# Editing a minibinder against YtxJ

The target is the bacillithiol system redox-active protein YtxJ from a Candidatus Woesearchaeota archaeon.

Target sequence: MYKKFNSISEISNNAIIFKHSNACPTSFRAKEEVDKIAKNNDVNIIIVQENRKLSNEIEEHYKIKHESPQIIIIKSGKVIGKLNHFDIKEEEINKILTKSD

The site is part helix and part loop. Target residues P25, T26, F28, R29, E32 and R52 lie in helices, while A23, C24, H66, E67, S68, H85, F86 and K89 lie in loops.

Starting binder, 93 residues: SLEKMAENFADEVIKEISDIKITEKDIKEIKEYLKDVLKKMLKKYSGEDKDEIYKTLKKFFVKVFKDKYFKLGISPKEILKILKENQKDWFKQ

Predicted complex (target, then binder):
């Protein structure tokens, strides 16, 4: 399920963050992949054009260079993986989510 | 060749939106735009699978034209104008 948020403090210690651009073909494709993940996972979505300030806060807090589209996966408060652009695929997200197995 | 790939891409998009009534003048303008965008995207993402870029763009443009025309009643000429304006931001991240 997608969840919009307004601050980093709303992000749990185990989380998926999706930076989306709603007028871009690469982000359109990425969202089709992330929709499959959102069926069974909570996904914290930000529309970059609607909230550039929050997008910058995510970059500063997690130390991940901003890209759009972008997936950031957090476990126990730490980034355990990221995917940019055409790397955003259901298979690749699931690999990161299950990587300790 | 890149030029042949771009021509085929534009033709395929026009074929898939053939249920939209588009003037011959507007078809020509839309095809030139589609060819230009494919070339730019292949250059921008030169490290990616070209077939993946091609399929992504085709699906995107077909959906944009169909949704805006059939759901919102926006003319093909105005849809092209919207696409050109939105494109300014695609490469900003």
């Amino acid at each position: 399920m997608y969840k919009k948020f307004n601050s980093i403090s709303e992000i749990s210690n185990n989380a998926i963050i999706f930076k989306h651009s709603n007028a871009c073909p690469t982000s359109f494709r990425a969202k089709e992949e992330v929709d499959k993940i959102a069926k069974n996972n909570d996904v914290n979505i930000i529309i970059v054009q609607e909230n550039r300030k929050l997008s910058n806060e995510i970059e500063e807090h997690y130390k991940i260079k901003h890209e759009s589209p972008q997936i950031i996966i957090i476990k126990s408060g730490k980034v355990i993986g990221k995917l940019n652009h055409f790397d955003i695929k259901e298979e690749e997200i699931n690999k990161i989510l299950t990587k300790s197995d | 060749s890149l030029e042949k790939m771009a021509e085929n891409f534009a033709d395929e998009v026009i074929k898939e939106i053939s249920d939209i009534k588009i003037t011959e003048k507007d078809i020509k303008e839309i095809k030139e735009y589609l060819k230009d965008v494919l070339k730019k995207m292949l250059k921008k993402y030169s490290g990616e699978d070209k077939d993946e870029i091609y399929k992504t763009l085709k699906k995107f443009f077909v959906k944009v034209f169909k949704d805006k025309y059939f759901k919102l009643g926006i003319s093909p000429k105005e849809i092209l104008k919207i696409l050109k304006e939105n494109q300014k931001d695609w490469f900003k991240q």

Helix 3 of the binder runs across the site, from target F86 and R29 to P25, F28 and E32. The preceding loop also reaches target F86, and helix 4 meets the target around A23. All structures here are computer models, and every effect on binding is predicted from them rather than measured. Each variant is made from, and compared with, the best design so far, which we call the parent sequence.

## 1. N86D

In the N86D variant, the binder's predicted hold on the target is essentially unchanged. Binder N86, on helix 4, rests against target A23, and the similarly shaped aspartate does likewise. A backbone hydrogen bond appears between binder Q93 and target R52, without evident benefit. The parent sequence stays.

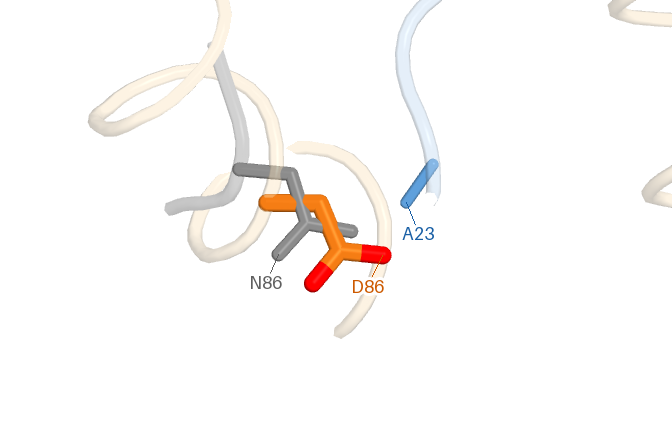
Binder edit N86D beside target A23, with the old side chain gray, the new one orange and the target blue. Here and below, any dashes link polar atoms that lie close in one sampled model; the text goes by what most predictions agree on, which may be fewer bonds.

## 2. L57N

The L57N form of the binder is predicted to grip the target about as tightly. Binder L57, on helix 3, sits against the ring of target P25, which the polar asparagine only grazes. New contacts may compensate: binder M41 meets target P25, binder Y45 hydrogen-bonds to target T26, and binder W90 leans on target A23. The edit is not kept.

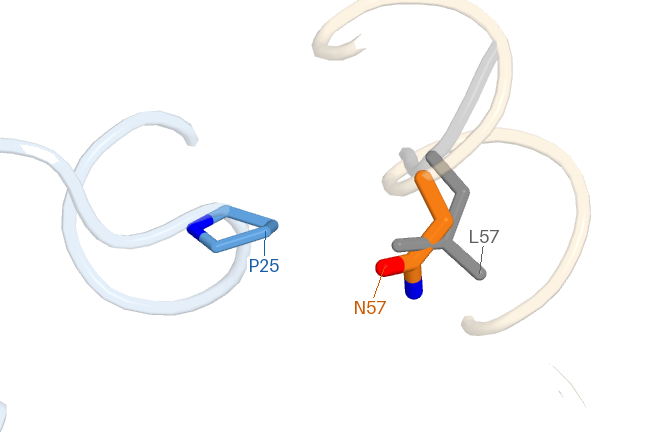
Binder edit L57N with target P25.

## 3. Y45I+K59R

Y45I+K59R weakens predicted binding. Binder Y45, in the loop before helix 3, lies against target T26 and F86, whereas the smaller isoleucine hardly reaches F86. On helix 3, arginine keeps lysine's salt bridge to target E32 but not its packing against F28 and E32. Binder E48 also comes off target F86, while binder E52 settles against target R29. Losing the aromatic ring could be the cost, though this variant alone cannot separate the edits. The pair is dropped.

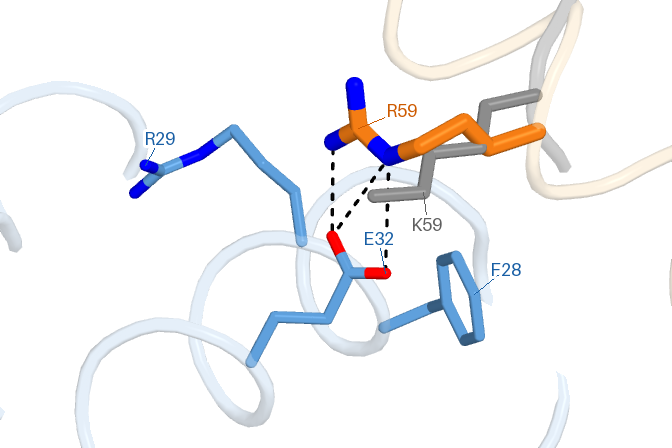
Binder edit K59R with target F28, R29 and E32.

## 4. K59R

Once K59R alone is in the sequence, affinity is predicted to be higher. Like lysine, arginine lies against target F28 and forms a salt bridge with E32. It gains no new partner, but its flat guanidinium group may suit a carboxylate beside an aromatic ring better. The result also points to Y45I as the liability in the previous variant. This becomes the parent sequence.

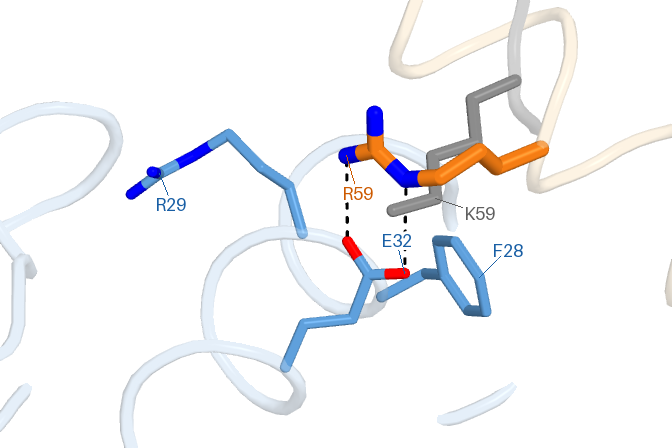
Binder edit K59R beside target F28, R29 and E32.

## 5. I20L+R59K

The binder is modified through I20L+R59K, and its computed affinity falls. Binder position 20 is in a loop and makes no lasting target contact with either side chain. The restored lysine still meets target F28 and pairs with E32. Since it undoes the preceding gain, R59K is the likelier cause. The parent sequence keeps R59.

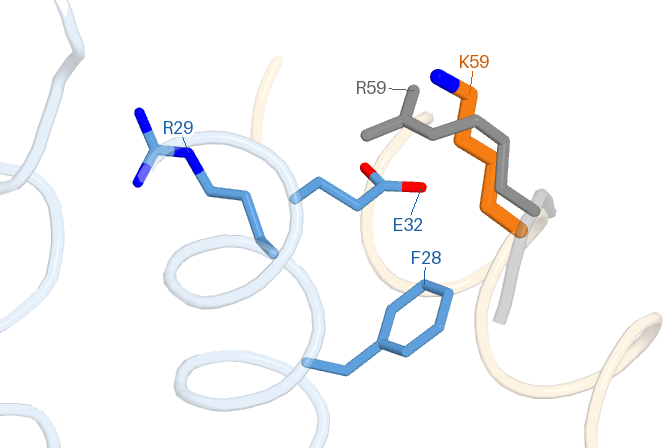
Binder edit R59K with target F28, R29 and E32.

## 6. K15N+E48V+R59K

K15N+E48V+R59K has a roughly neutral influence on predicted binding. Binder position 15, on helix 1, is off the interface. Valine at loop position 48 touches target F86 as glutamate does, and K59 engages target F28 and E32. Binder E52 gains a salt bridge to target K89, and binder T56 gains contact with target F86. Something may be offsetting the loss of arginine, plausibly the nonpolar valine, but nothing isolates it. The parent sequence stands.

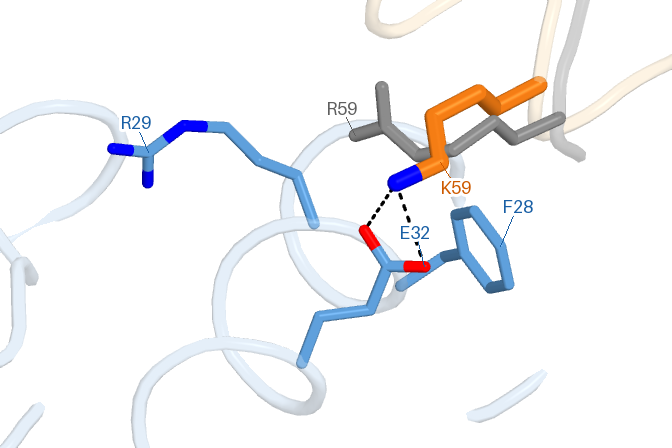
Binder edit R59K near target F28, R29 and E32.

## 7. L57T+R59K+W90F

In the L57T+R59K+W90F variant, the binder's modelled hold is weaker. Binder W90, on helix 4, donates a hydrogen bond to the backbone of target A23 and covers C24 and P25. Phenylalanine has no such donor and retains only C24. Binder T57 merely brushes target P25, while K59 keeps the bridge to target E32.

Binder M41 and T56 close in on target P25 and binder Y45 hydrogen-bonds to target T26, apparently without making up the difference. Any of the edits could contribute, and none is kept.

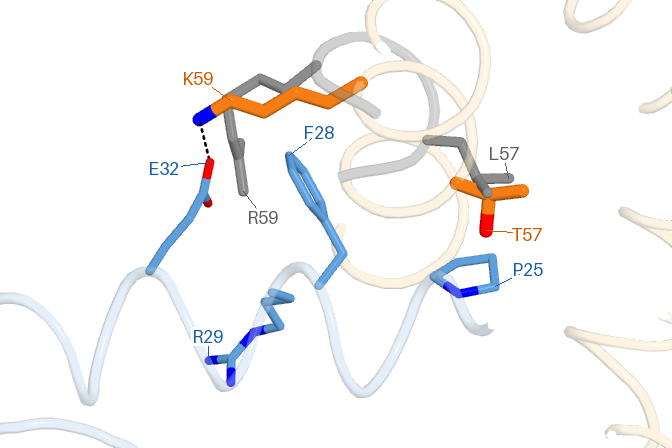
Binder edits R59K and L57T with target P25, F28, R29 and E32.

## 8. R59Y

The R59Y form is predicted to grip the target far less tightly. Tyrosine lies against target F28 and E32, but offers the carboxylate a neutral hydrogen bond in place of a salt bridge. Binder F60 also loses contact with target A23 and C24, though binder T56 picks up target F86. The inference is that position 59 needs its positive charge, and that a rigid ring may unseat its neighbour. Arginine stays.

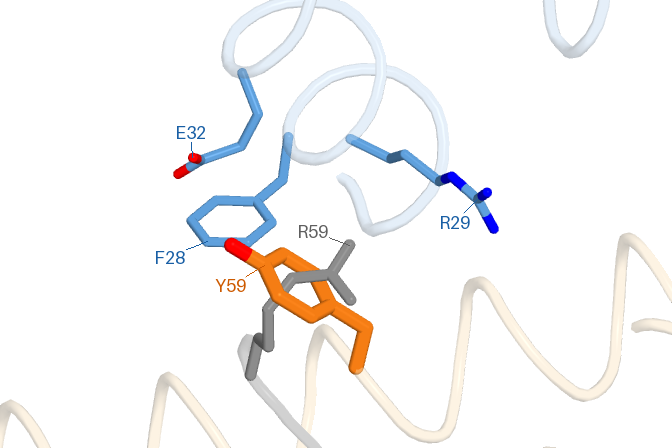
Binder edit R59Y with target F28, R29 and E32.

## 9. I20L

I20L has no appreciable effect on predicted binding. Neither isomer makes persistent contact with the target from this binder loop. That supports reading the loss in variant 5 as the work of R59K. The parent sequence is unchanged.

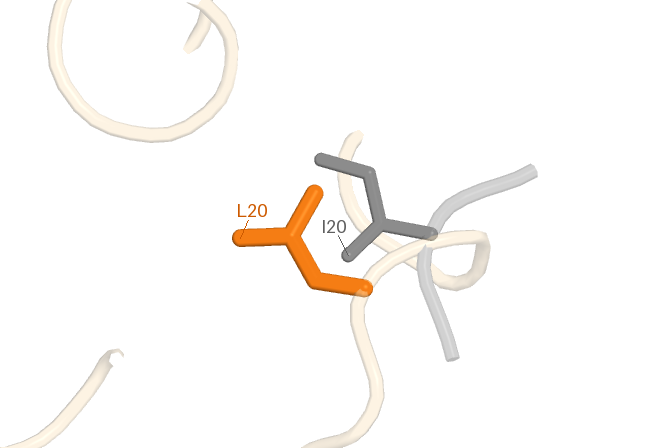
Binder edit I20L, with no target residue near enough to draw.

## 10. E48M+E52R+K63A

With E48M+E52R+K63A in the sequence, affinity is expected to be much lower. In the parent sequence, binder E48 touches target F86, while on helix 3, E52 forms a salt bridge with target R29 and K63 lies against target F28. The variant cannot be placed reliably, so its contacts are unknown. Arginine would put a positive charge opposite target R29, and alanine would probably fall short of F28, but we cannot apportion the loss. All are discarded.

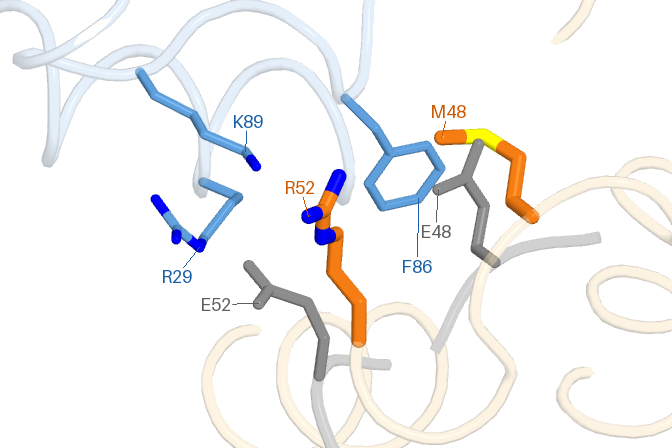
Binder edits E52R and E48M with target R29, F86 and K89.

## 11. M41L+R59F+W90Y

Modified through M41L+R59F+W90Y, the binder shows a steep fall in predicted affinity. Again there is no dependable model of the complex, so we reason from the parent sequence. Binder M41, on helix 2, only skims target P25 and T26. Phenylalanine at binder position 59 cannot form the salt bridge to target E32, and tyrosine at 90 may not reproduce tryptophan's hydrogen bond to target A23. These are plausible costs, none isolated here. The parent sequence stays.

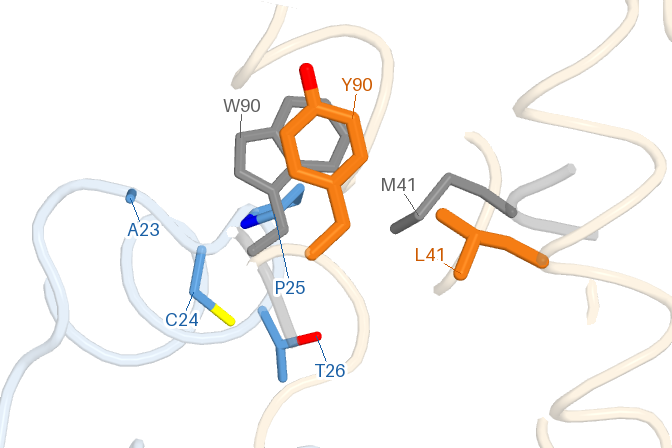
Binder edits W90Y and M41L with target A23, C24, P25 and T26.

## 12. E48V+N86A

E48V+N86A, within the binding region, is predicted to favor binding. Binder V48 keeps the contact with target F86 and presents a nonpolar surface to its ring. It also removes a negative charge that, in the starting design, lies near target D87. On helix 4, alanine makes lighter contact with target A23 than asparagine does, perhaps sparing the cost of partly burying an amide. A benefit from valine would fit variant 6, but neither edit is tested alone. Both join R59 in the new parent sequence.

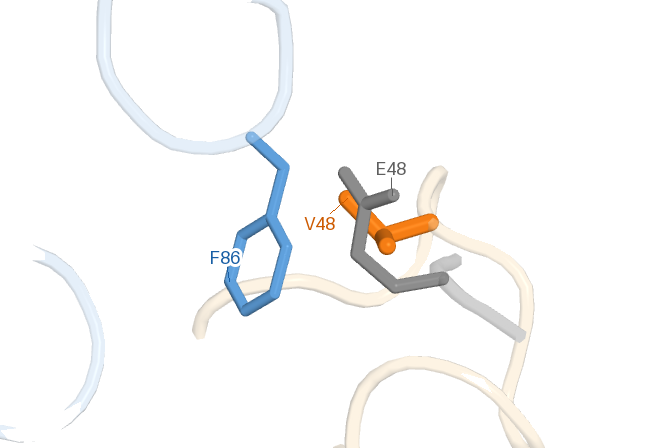
Binder edit E48V with target F86.

## 13. K39E+Q87S

In the K39E+Q87S variant, the predicted hold on the target is weaker. Binder positions 39, on helix 2, and 87, on helix 4, have no stable target contact before or after, and binder W90 actually gains packing against target A23. The contacts do not explain the loss. Neither edit is kept.

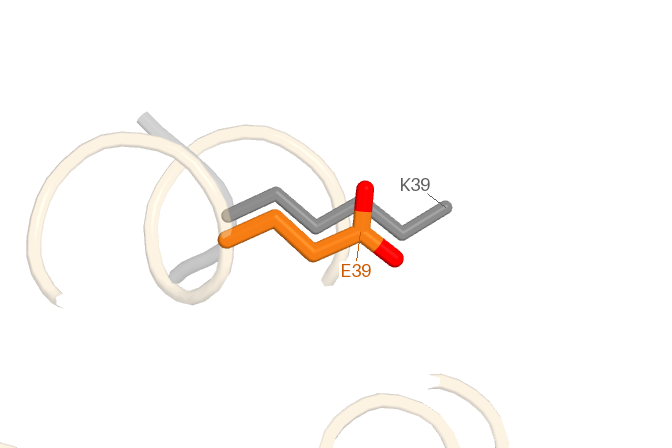
Binder edit K39E, with no target residue close enough to show.

## 14. I20L

The I20L form of the current parent sequence is expected to grip about as tightly. Binder position 20 still does not engage the target, so the swap is as neutral alongside V48 and A86 as without them. Isoleucine remains.

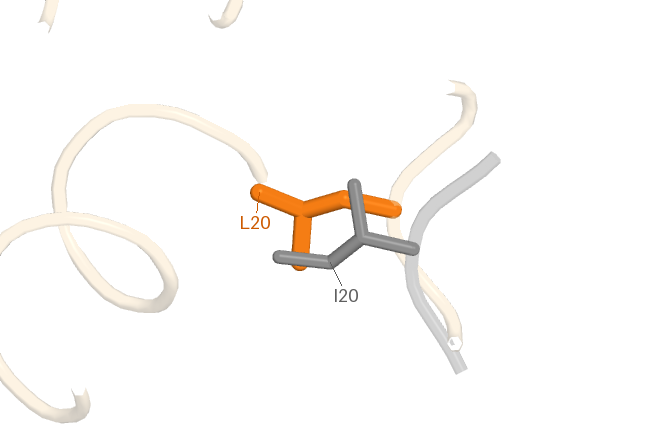
Binder edit I20L, with no target residue within drawing range.

## 15. E52Y+F60M+Q93N

E52Y+F60M+Q93N greatly weakens predicted binding. In the parent sequence, binder E52 pairs with target R29 and touches F86, and binder F60, on helix 3, spans target A23, C24, P25 and F28. The binder's terminal Q93 only grazes target R52 and H66.

The variant has no trustworthy placement. Tyrosine would forfeit the salt bridge, and flexible methionine may substitute poorly for a broad ring, but their shares are unknown. The edits are dropped.

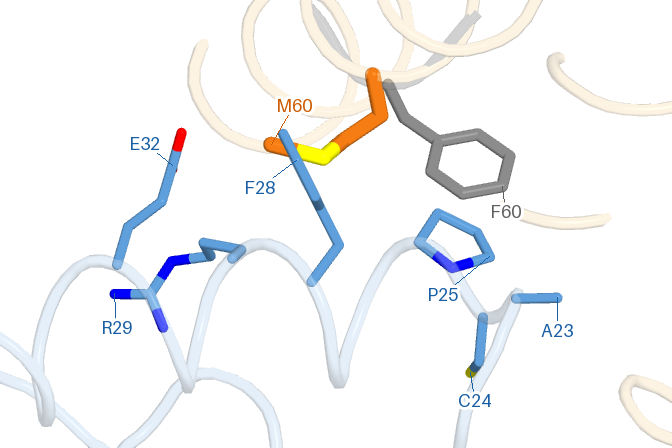
Binder edit F60M, laid onto the earlier design's pose, with target A23, C24, P25, F28, R29 and E32.

## 16. K68G+F70Y

Once K68G+F70Y is in the sequence, computed affinity is about the same. Both positions are on binder helix 3, but neither holds a target contact in either form. Glycine generally destabilizes a helix, yet no net penalty shows for this pair. The parent sequence is retained.

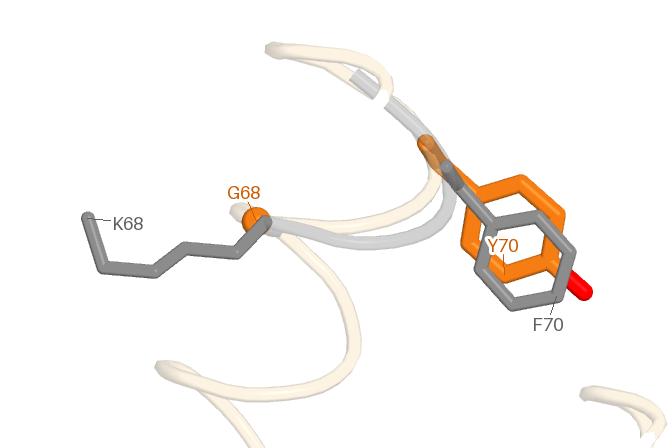
Binder edits K68G and F70Y, with no target residue near enough to draw.

## 17. F9L+E24K+E78K

The binder is modified through F9L+E24K+E78K, and its predicted affinity rises. These positions, on binder helices 1, 2 and 4 respectively, make no sustained target contact before or after. Elsewhere, binder M41 gains packing against target F86, binder T56 against target P25, and binder W90 against target A23. The helices may settle differently, or the more positive charge may help, but the link is indirect and no single edit can take the credit. All are carried forward.

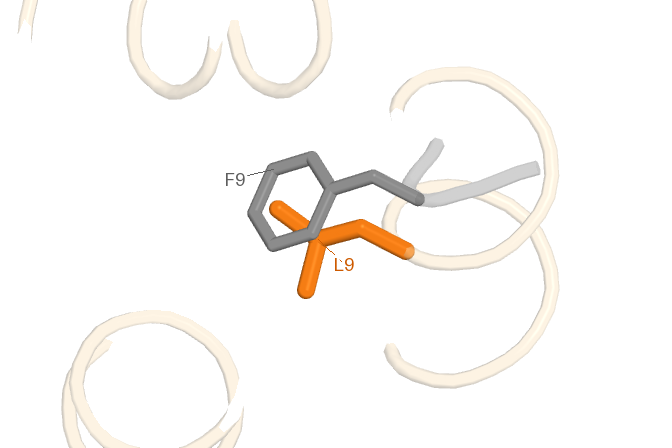
Binder edit F9L, with no target residue close enough to show.

## The final design

Variant 17 is the best overall, carrying F9L+E24K+E48V+K59R+E78K+N86A relative to the start. Its predicted binding is far better than the starting design's, and its interface is modelled with confidence.

Final sequence: SLEKMAENLADEVIKEISDIKITKKDIKEIKEYLKDVLKKMLKKYSGVDKDEIYKTLKRFFVKVFKDKYFKLGISPKKILKILKEAQKDWFKQ

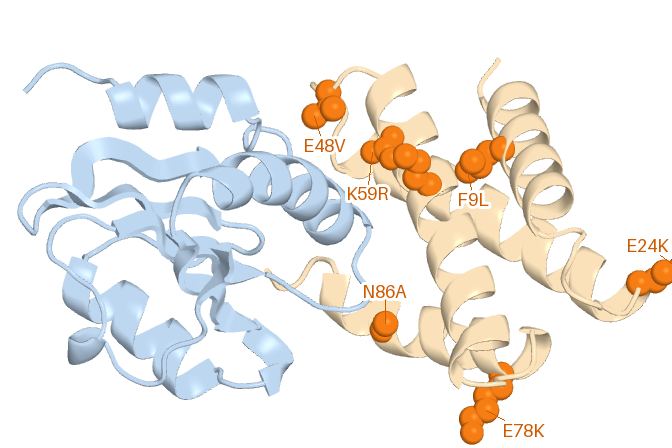
The final complex, with the target pale blue, the binder pale orange and side chains that differ from the start as orange spheres.

## What this target wants from a binder

The predictions favor complementary charges on binder helix 3. The firmest evidence is at position 59, facing target E32 and F28, where arginine beats lysine and tyrosine does far worse. Glutamate at binder position 52 appears to suit target R29, though it is replaced only alongside other edits.

They also favor nonpolar cover for two patches. Around target A23, C24, P25 and F28, the best design keeps the broad rings of binder F60 and W90, including tryptophan's hydrogen bond to the target backbone, supported by binder T56, L57 and K63. Of these, position 57 tolerates asparagine. Around target F86, it uses the binder's aromatic Y45 and aliphatic M41, V48 and I53. Support for these preferences comes mostly from contacts and combined edits.

The predictions argue against an uncharged ring at binder position 59 and, less directly, against a positive charge facing target R29 or replacing the aromatics at binder positions 45, 60 and 90. Positions outside the interface still deserve attention, since edits there can raise or lower predicted affinity, or leave it alone.